Researcher: The target is dihydrofolate reductase from Phycisphaerales: MATVLIAAMGLNRVIGREGDLPWHQPADLAHFKKLTLHHPVIMGRKTFESFEGTLPGRLNIVVTRNQEYRASGADVVASLESAIATGKKKQPKSDIYVAGGGEIYAQALTAADRIELTLIHAQPEGDAEFPGLPAGDFQVTQVRYREPDAANPLAMTFLTLERD
The starting nanobody, numbered sequentially, is: QVQLVESGGGSVQAGGSLRLSCAASGYDISDYVVAWFRQAPGKGDERVAVIMEVLDITNYADSVKGRFTISQDNAKNTVYLQMNSLKPEDTALYYCASREPFFFGGGKYNWGQGTQVTVSS

The two are predicted to dock like this:
């Protein structure tokens, strides 16, 4: 079982602007669904709230320090370490996905075995970035280019990075 | 030019049913978050139902759970709100709205004009 970060970023590493995604690329959402279905998914509270409900067919794990926070259909935990432990306990044969936001990505890098990274072929303005990867820790093992289309105006590249 | 047009409002007796429609043009509604909101006289907005089809998410306010059903017909680019077992408290102006997915706490909705639902006792 692996701990896997799943993220999309611009070529300039931007992942957000004022709490929003700075692109409209529904094929990346379909990619997210395909990879995460039937797996545990760890999210920060704001990312979880952006979905407007639990992700069906997935074990939803929400990280927040707010001990009063409640989310029907999700496991609420106080730390990333507890989130990973919960995923391993409830689905010991499954890879565990970490879906952000930015603080959760930064915390998860040291535990990550794999990164499923979508490069959006743009350089949007933004105020949130995906964390820099330590040199030599990860190598690209898969690359898949996707051309733009009517619903997805930007080209994208799906990368799989694996820890040495 | 994204447009949302609601229809299906009207007057019914308590215990009755109505189906609201939200027809979208200018974009593929299946790529967006679509929600129904309502505003009763003298009250703030309440989000009663939401659908995000690409991620298979539906959700409901506690006040309507078990009575209202949101659904989507992609061939017609239309979202529905089936409202059963209506109560006088459901009397409100109902709005369809859509937004981009993955907004972190600040999503900007595109709004329809609204359709009135009146439930008499």
């Amino acid at each position: 079982m692996a701990t896997v970060l799943i993220a999309a970023m611009g070529l300039n590493r931007v992942i957000g602007r004022e709490g929003d995604l700075p692109w409209h690329q529904p094929a990346d959402l379909a990619h997210f669904k395909k990879l995460t279905l039937h797996h545990p998914v760890i999210m920060g509270r704001k990312t979880f709230e952006s979905f407007e409900g639990t992700l069906p067919g997935r074990l939803n794990i929400v990280v927040t320090r707010n001990q009063e926070y409640r989310a029907s259909g999700a496991d609420v935990v106080a730390s990333l370490e507890s989130a990973i432990a919960t995923g391993k306990k409830k689905q010991p044969k499954s890879d565990i996905y970490v879906a952000g936001g930015g603080e959760i990505y930064a915390q998860a890098l040291t535990a990550a075995d794999r990164i499923e990274l979508t490069l959006i072929h743009a350089q949007p303005e933004g105020d949130a970035e995906f964390p820099g990867l330590p040199a030599g820790d990860f190598q690209v093992t898969q690359v898949r280019y996707r051309e733009p289309d009517a619903a997805n105006p930007l080209a994208m590249t799906f990368l799989t990075l694996e820890r040495d | 030019q994204v447009q949302l047009v609601e229809s299906g409002g009207g007057s019914v007796q308590a215990g009755g049913s109505l189906r609201l429609s939200c027809a979208a043009s200018g974009y593929d509604i299946s790529d967006y978050v679509v929600a129904w909101f309502r505003q009763a006289p003298g009250k703030g907005d309440e989000r009663v139902a939401v659908i995000m089809e690409v991620l298979d998410i539906t959700n409901y306010a506690d006040s309507v759970k078990g009575r209202f059903t949101i659904s989507q017909d992609n061939a017609k680019n239309t979202v529905y709100l089936q409202m059963n077992s209506l109560k006088p408290e459901d009397t409100a102006l109902y709005y369809c709205a859509s937004r981009e997915p993955f907004f972190f706490g600040g999503g900007k909705y595109n709004w329809g004009q609204g359709t009135q639902v009146t439930v008499s006792s």

Modeller: All structures and binding outcomes here come from computation, not measurement.

Researcher: Binder Y109, in CDR3, grazes target E52. Does Y109->D raise, lower or preserve predicted binding?

Modeller: It lowers it. No reliable pose emerges, though placing aspartate near a glutamate could cause repulsion.

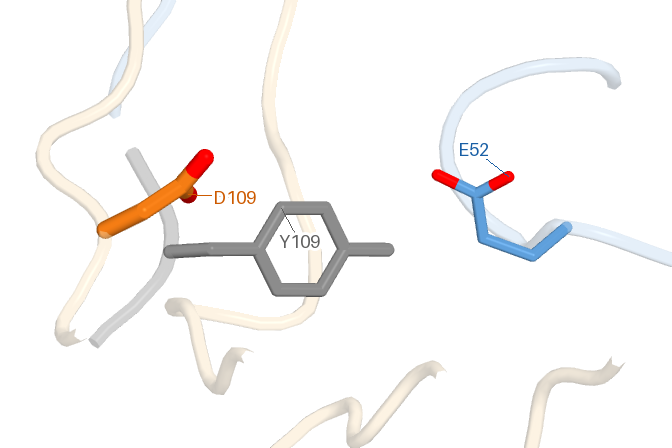
Y109->D beside target E52, with the old side chain gray, the new one orange and the target blue. Only one of the repeated predictions is pictured each time, with dashes for its possible hydrogen bonds; the discussion ignores those that don't recur across predictions.

Researcher: CDR2's D56 forms a salt bridge with target K33 and rests on P56, while CDR3's E100 hydrogen-bonds to target H24. Would binding be better or worse after D56->W + E100->T?

Modeller: Far worse, the prediction says, and the pose is uncertain. Tryptophan cannot keep the salt bridge and threonine has less reach, but either could be responsible.

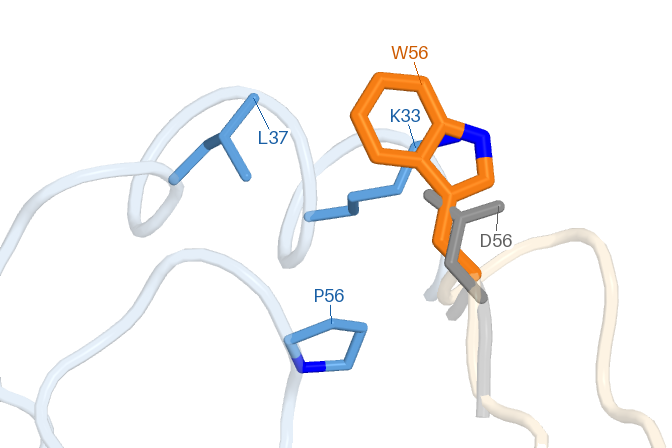
D56->W with target K33, L37 and P56.

Researcher: CDR3's F103 lies against target D20. I need a binder at least as good as the baseline. Does F103->L clear that bar?

Modeller: It roughly matches it in the prediction. Leucine contacts target F51 and its backbone hydrogen-bonds to T47, perhaps compensating for the lost ring. The baseline stays.

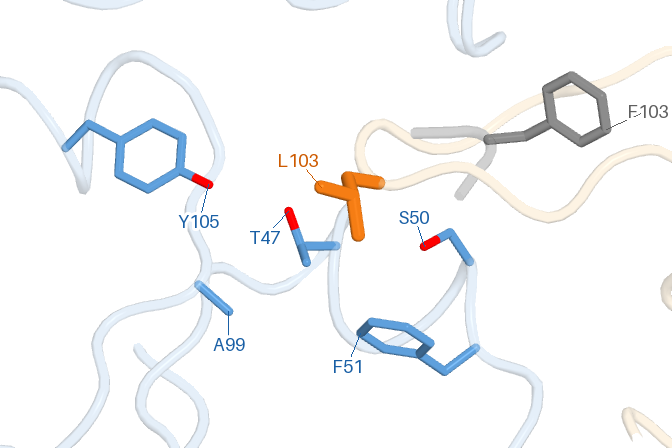
F103->L with target T47, S50 and F51, the old binder overlaid on the new pose.

Researcher: Binder I57 touches target F51 and G53. Binder F104 touches target L21 and shares a backbone hydrogen bond with G19. Does I57->Q + F104->M improve recognition?

Modeller: No, predicted recognition worsens, with no dependable pose. Two more flexible side chains may fit less snugly, but their effects can't be separated.

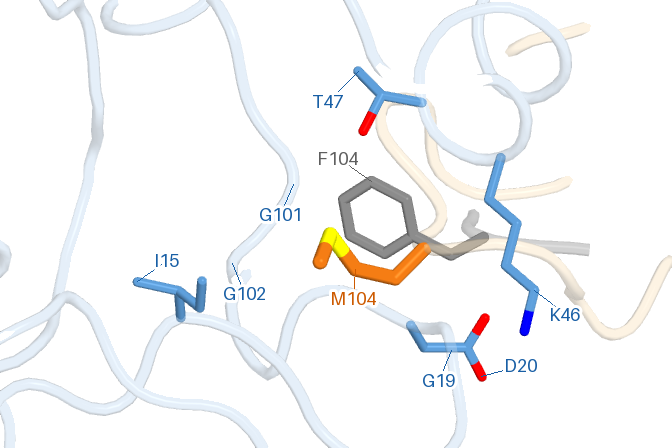
F104->M near target G19, D20 and T47.

Researcher: CDR3's F102 nestles against target L21, L29 and F51. If we make F102->G, do we lose affinity?

Modeller: No, we are predicted to gain it. The glycine backbone hydrogen-bonds to target S50, and binder F103 now reaches target L21, T47 and A99. Removing one ring probably lets the loop settle and seat its neighbor. This becomes the baseline.

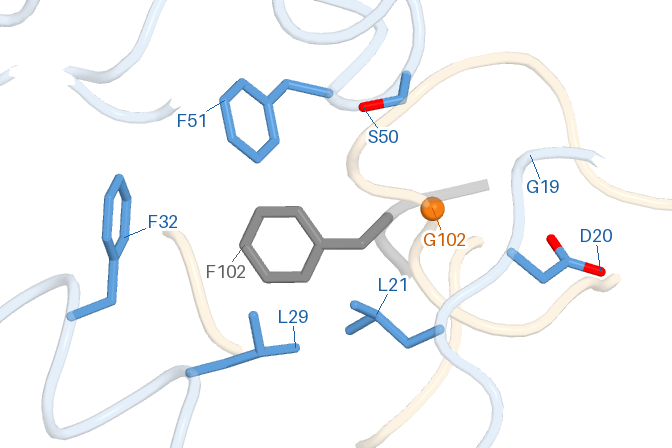
F102->G with target L21, L29, S50 and F51.

Researcher: Does I57->T, at the CDR2 contact with target F51 and G53, raise, lower or preserve binding?

Modeller: It raises predicted binding, so we keep it. Threonine hydrogen-bonds to the backbone of target F51 and touches G53 and L55. A short, branched side chain with a hydroxyl seems to suit this exposed backbone, even though binder N59 and R99 lose hydrogen bonds.

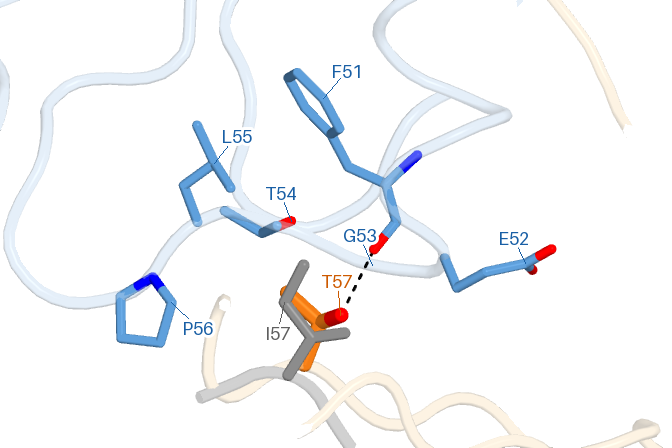
I57->T with target F51, G53 and L55.

Researcher: Binder G102 has that backbone hydrogen bond to target S50. Better or worse after G102->P?

Modeller: Far worse, according to the model. Proline touches target S50 without the bond, and binder F103 leaves target T47. Proline lacks an amide hydrogen and restricts the backbone, either of which could explain it.

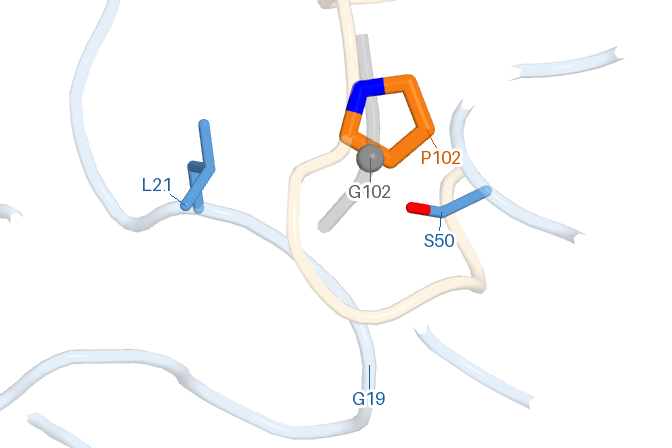
G102->P with target G19, L21 and S50.

Researcher: CDR2's N59 brushes target E52 and G53, and the backbone of CDR3's G107 hydrogen-bonds to target D20. Does N59->K + G107->R at least equal the baseline?

Modeller: No, it is predicted to fall short. Lysine lies against target E52 and arginine only skims D20, with neither forming a salt bridge. Binder F103 also loses its hold on target T47 and A99. Nearby opposite charges apparently aren't enough, though I can't blame either mutation alone.

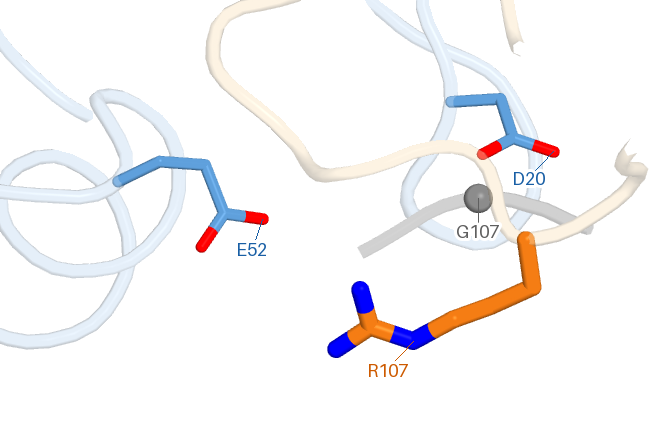
G107->R with target D20 and E52.

Researcher: CDR3's P101 sits against target L29. Does P101->I improve recognition?

Modeller: Yes, modelled recognition improves, giving a new baseline. Isoleucine contacts target H24, P26 and L29, and its backbone hydrogen-bonds to H24, plausibly because replacing proline frees an amide hydrogen. Binder F103 gains a backbone bond with target L21, while binder E100 and G102 lose their bonds to target H24 and S50.

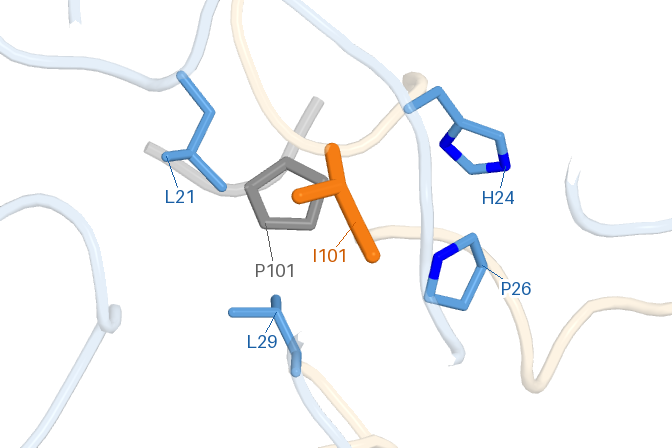
P101->I with target H24, P26 and L29.

Researcher: Binder I101 has those contacts, and binder G107 now has no steady partner. Do we lose affinity with I101->Y + G107->R?

Modeller: No, predicted affinity rises, and both mutations carry forward. Tyrosine keeps the backbone bond to target H24 and the contact with L29. Arginine now forms a salt bridge with target D20, and binder N59 hydrogen-bonds to target E52, although binder R99 loses its bridge there. Arginine's reach may depend on the surrounding loop, but neither mutation is tested alone.

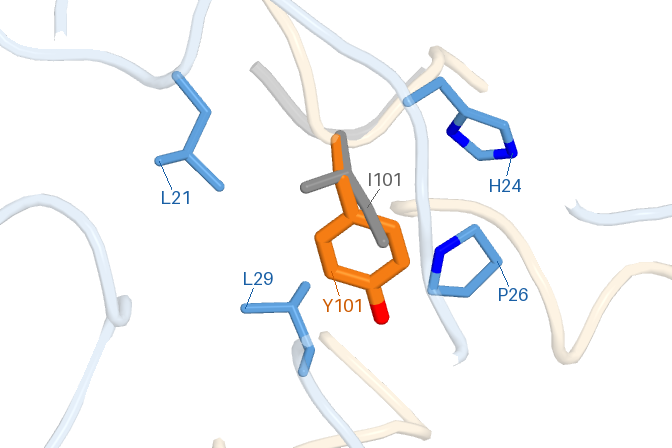
I101->Y with target H24, P26 and L29.

Researcher: Binder G102 now shares a backbone hydrogen bond with target W23. What does G102->V do to binding?

Modeller: It lowers it, in the prediction. Valine makes only glancing contact with target L21 through H24. Since glycine also outperforms phenylalanine and proline, this position probably needs smallness or backbone freedom.

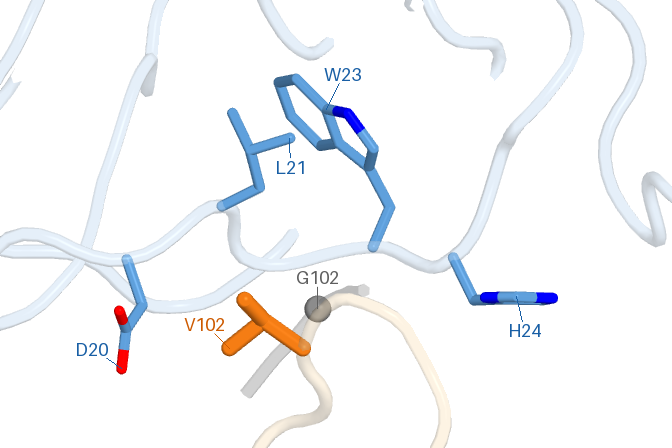
G102->V with target L21, W23 and H24.

Researcher: Binder E100 still leans on target H24. Would binding be better or worse after E100->L?

Modeller: Neither, it is expected to be similar. Leucine keeps that contact and binder F104 joins it, while binder G102 loses its bond to target W23. The charge seems dispensable here, but the baseline keeps E100.

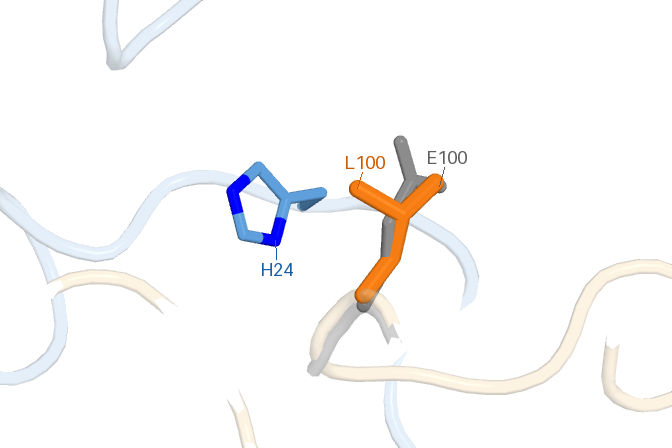
E100->L with target H24.

Researcher: CDR2's L55 fits against target L29, F32 and F51. Does L55->Q meet the baseline's standard?

Modeller: No, the prediction puts it below. Glutamine still touches target F51 and hydrogen-bonds to R58 and the L29 backbone, but no longer packs against L29 or F32. Binder D56 and G102 lose contacts too. Polar bonds seem a poor trade on this hydrophobic patch.

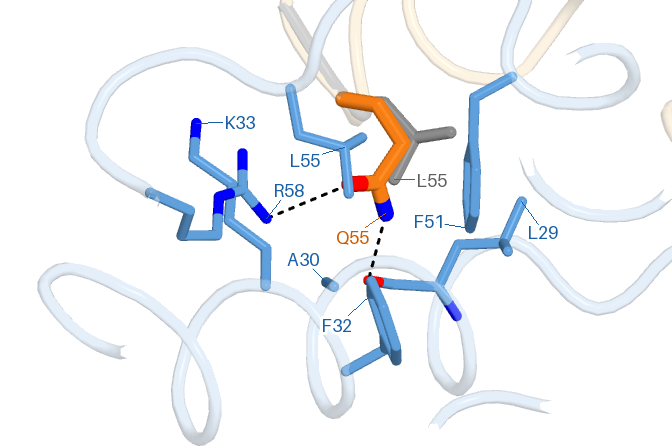
L55->Q with target L29, F32, F51 and R58.

Researcher: Does L55->I, on that same patch, improve recognition?

Modeller: No, predicted recognition is about the same. Isoleucine holds target L29 and F51 but not F32, and binder T58 loses a backbone bond with target E52. Staying hydrophobic probably matters more than exact shape. We keep leucine.

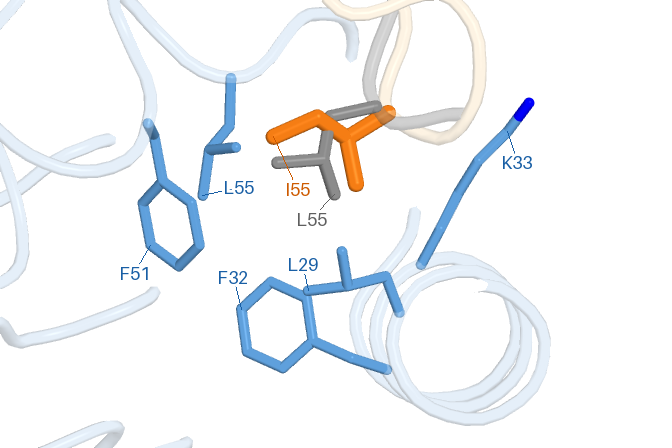
L55->I with target L29, F32 and F51.

Researcher: CDR3's G105 just brushes target R17. Does G105->A cost affinity?

Modeller: No, computed affinity holds about level. Alanine has no consistent target contact, and binder G102 loses its bond to target W23. This peripheral position seems to tolerate a methyl group, but the baseline is unchanged.

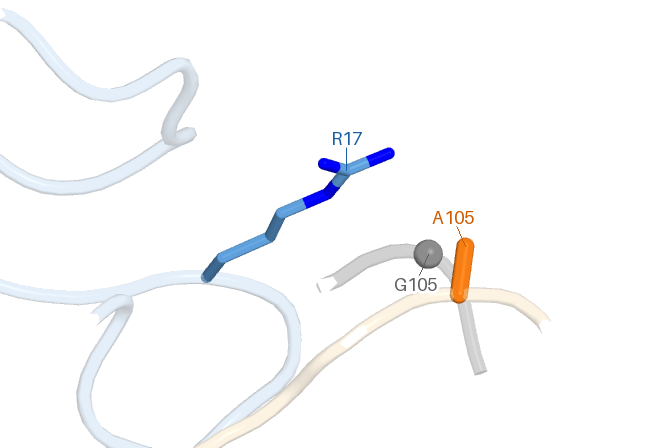
G105->A with target R17.

Researcher: Which design is best overall?

Modeller: The one carrying I57->T + P101->Y + F102->G + G107->R, predicted to bind far better than the start, with a confidently modelled interface: QVQLVESGGGSVQAGGSLRLSCAASGYDISDYVVAWFRQAPGKGDERVAVIMEVLDTTNYADSVKGRFTISQDNAKNTVYLQMNSLKPEDTALYYCASREYGFFGGRKYNWGQGTQVTVSS

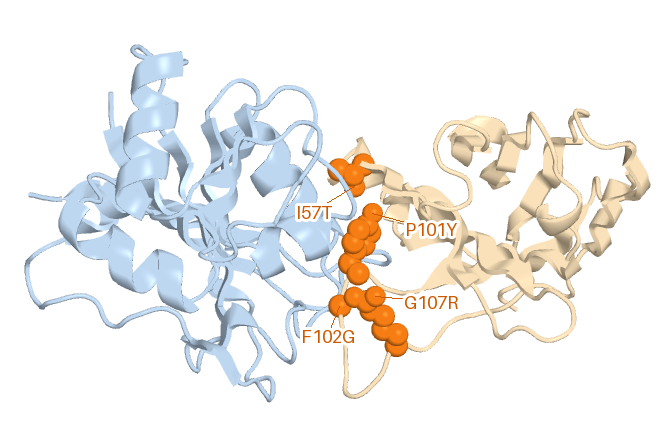
The final complex, with the target pale blue, the binder pale orange and changed side chains as orange spheres.

Researcher: What does this target want from a binder?

Modeller: The predictions favor a CDR3 whose backbone hydrogen-bonds along target L21, W23 and H24. That goes with isoleucine or tyrosine at binder 101, against target L29, and glycine at 102. In CDR2, they favor leucine or isoleucine at 55 for the hydrophobic patch around target L29 and F51, and threonine at 57 for the F51 backbone.

The best model also has salt bridges from binder D56, R47 and R107 to target K33, E52 and D20 respectively, though their individual worth is untested. Binder 100, 103 and 105 tolerate the substitutions tried. The predictions argue against bulk or proline at binder 102, glutamine at 55 and aspartate at 109, and against assuming that an added charge will find its partner.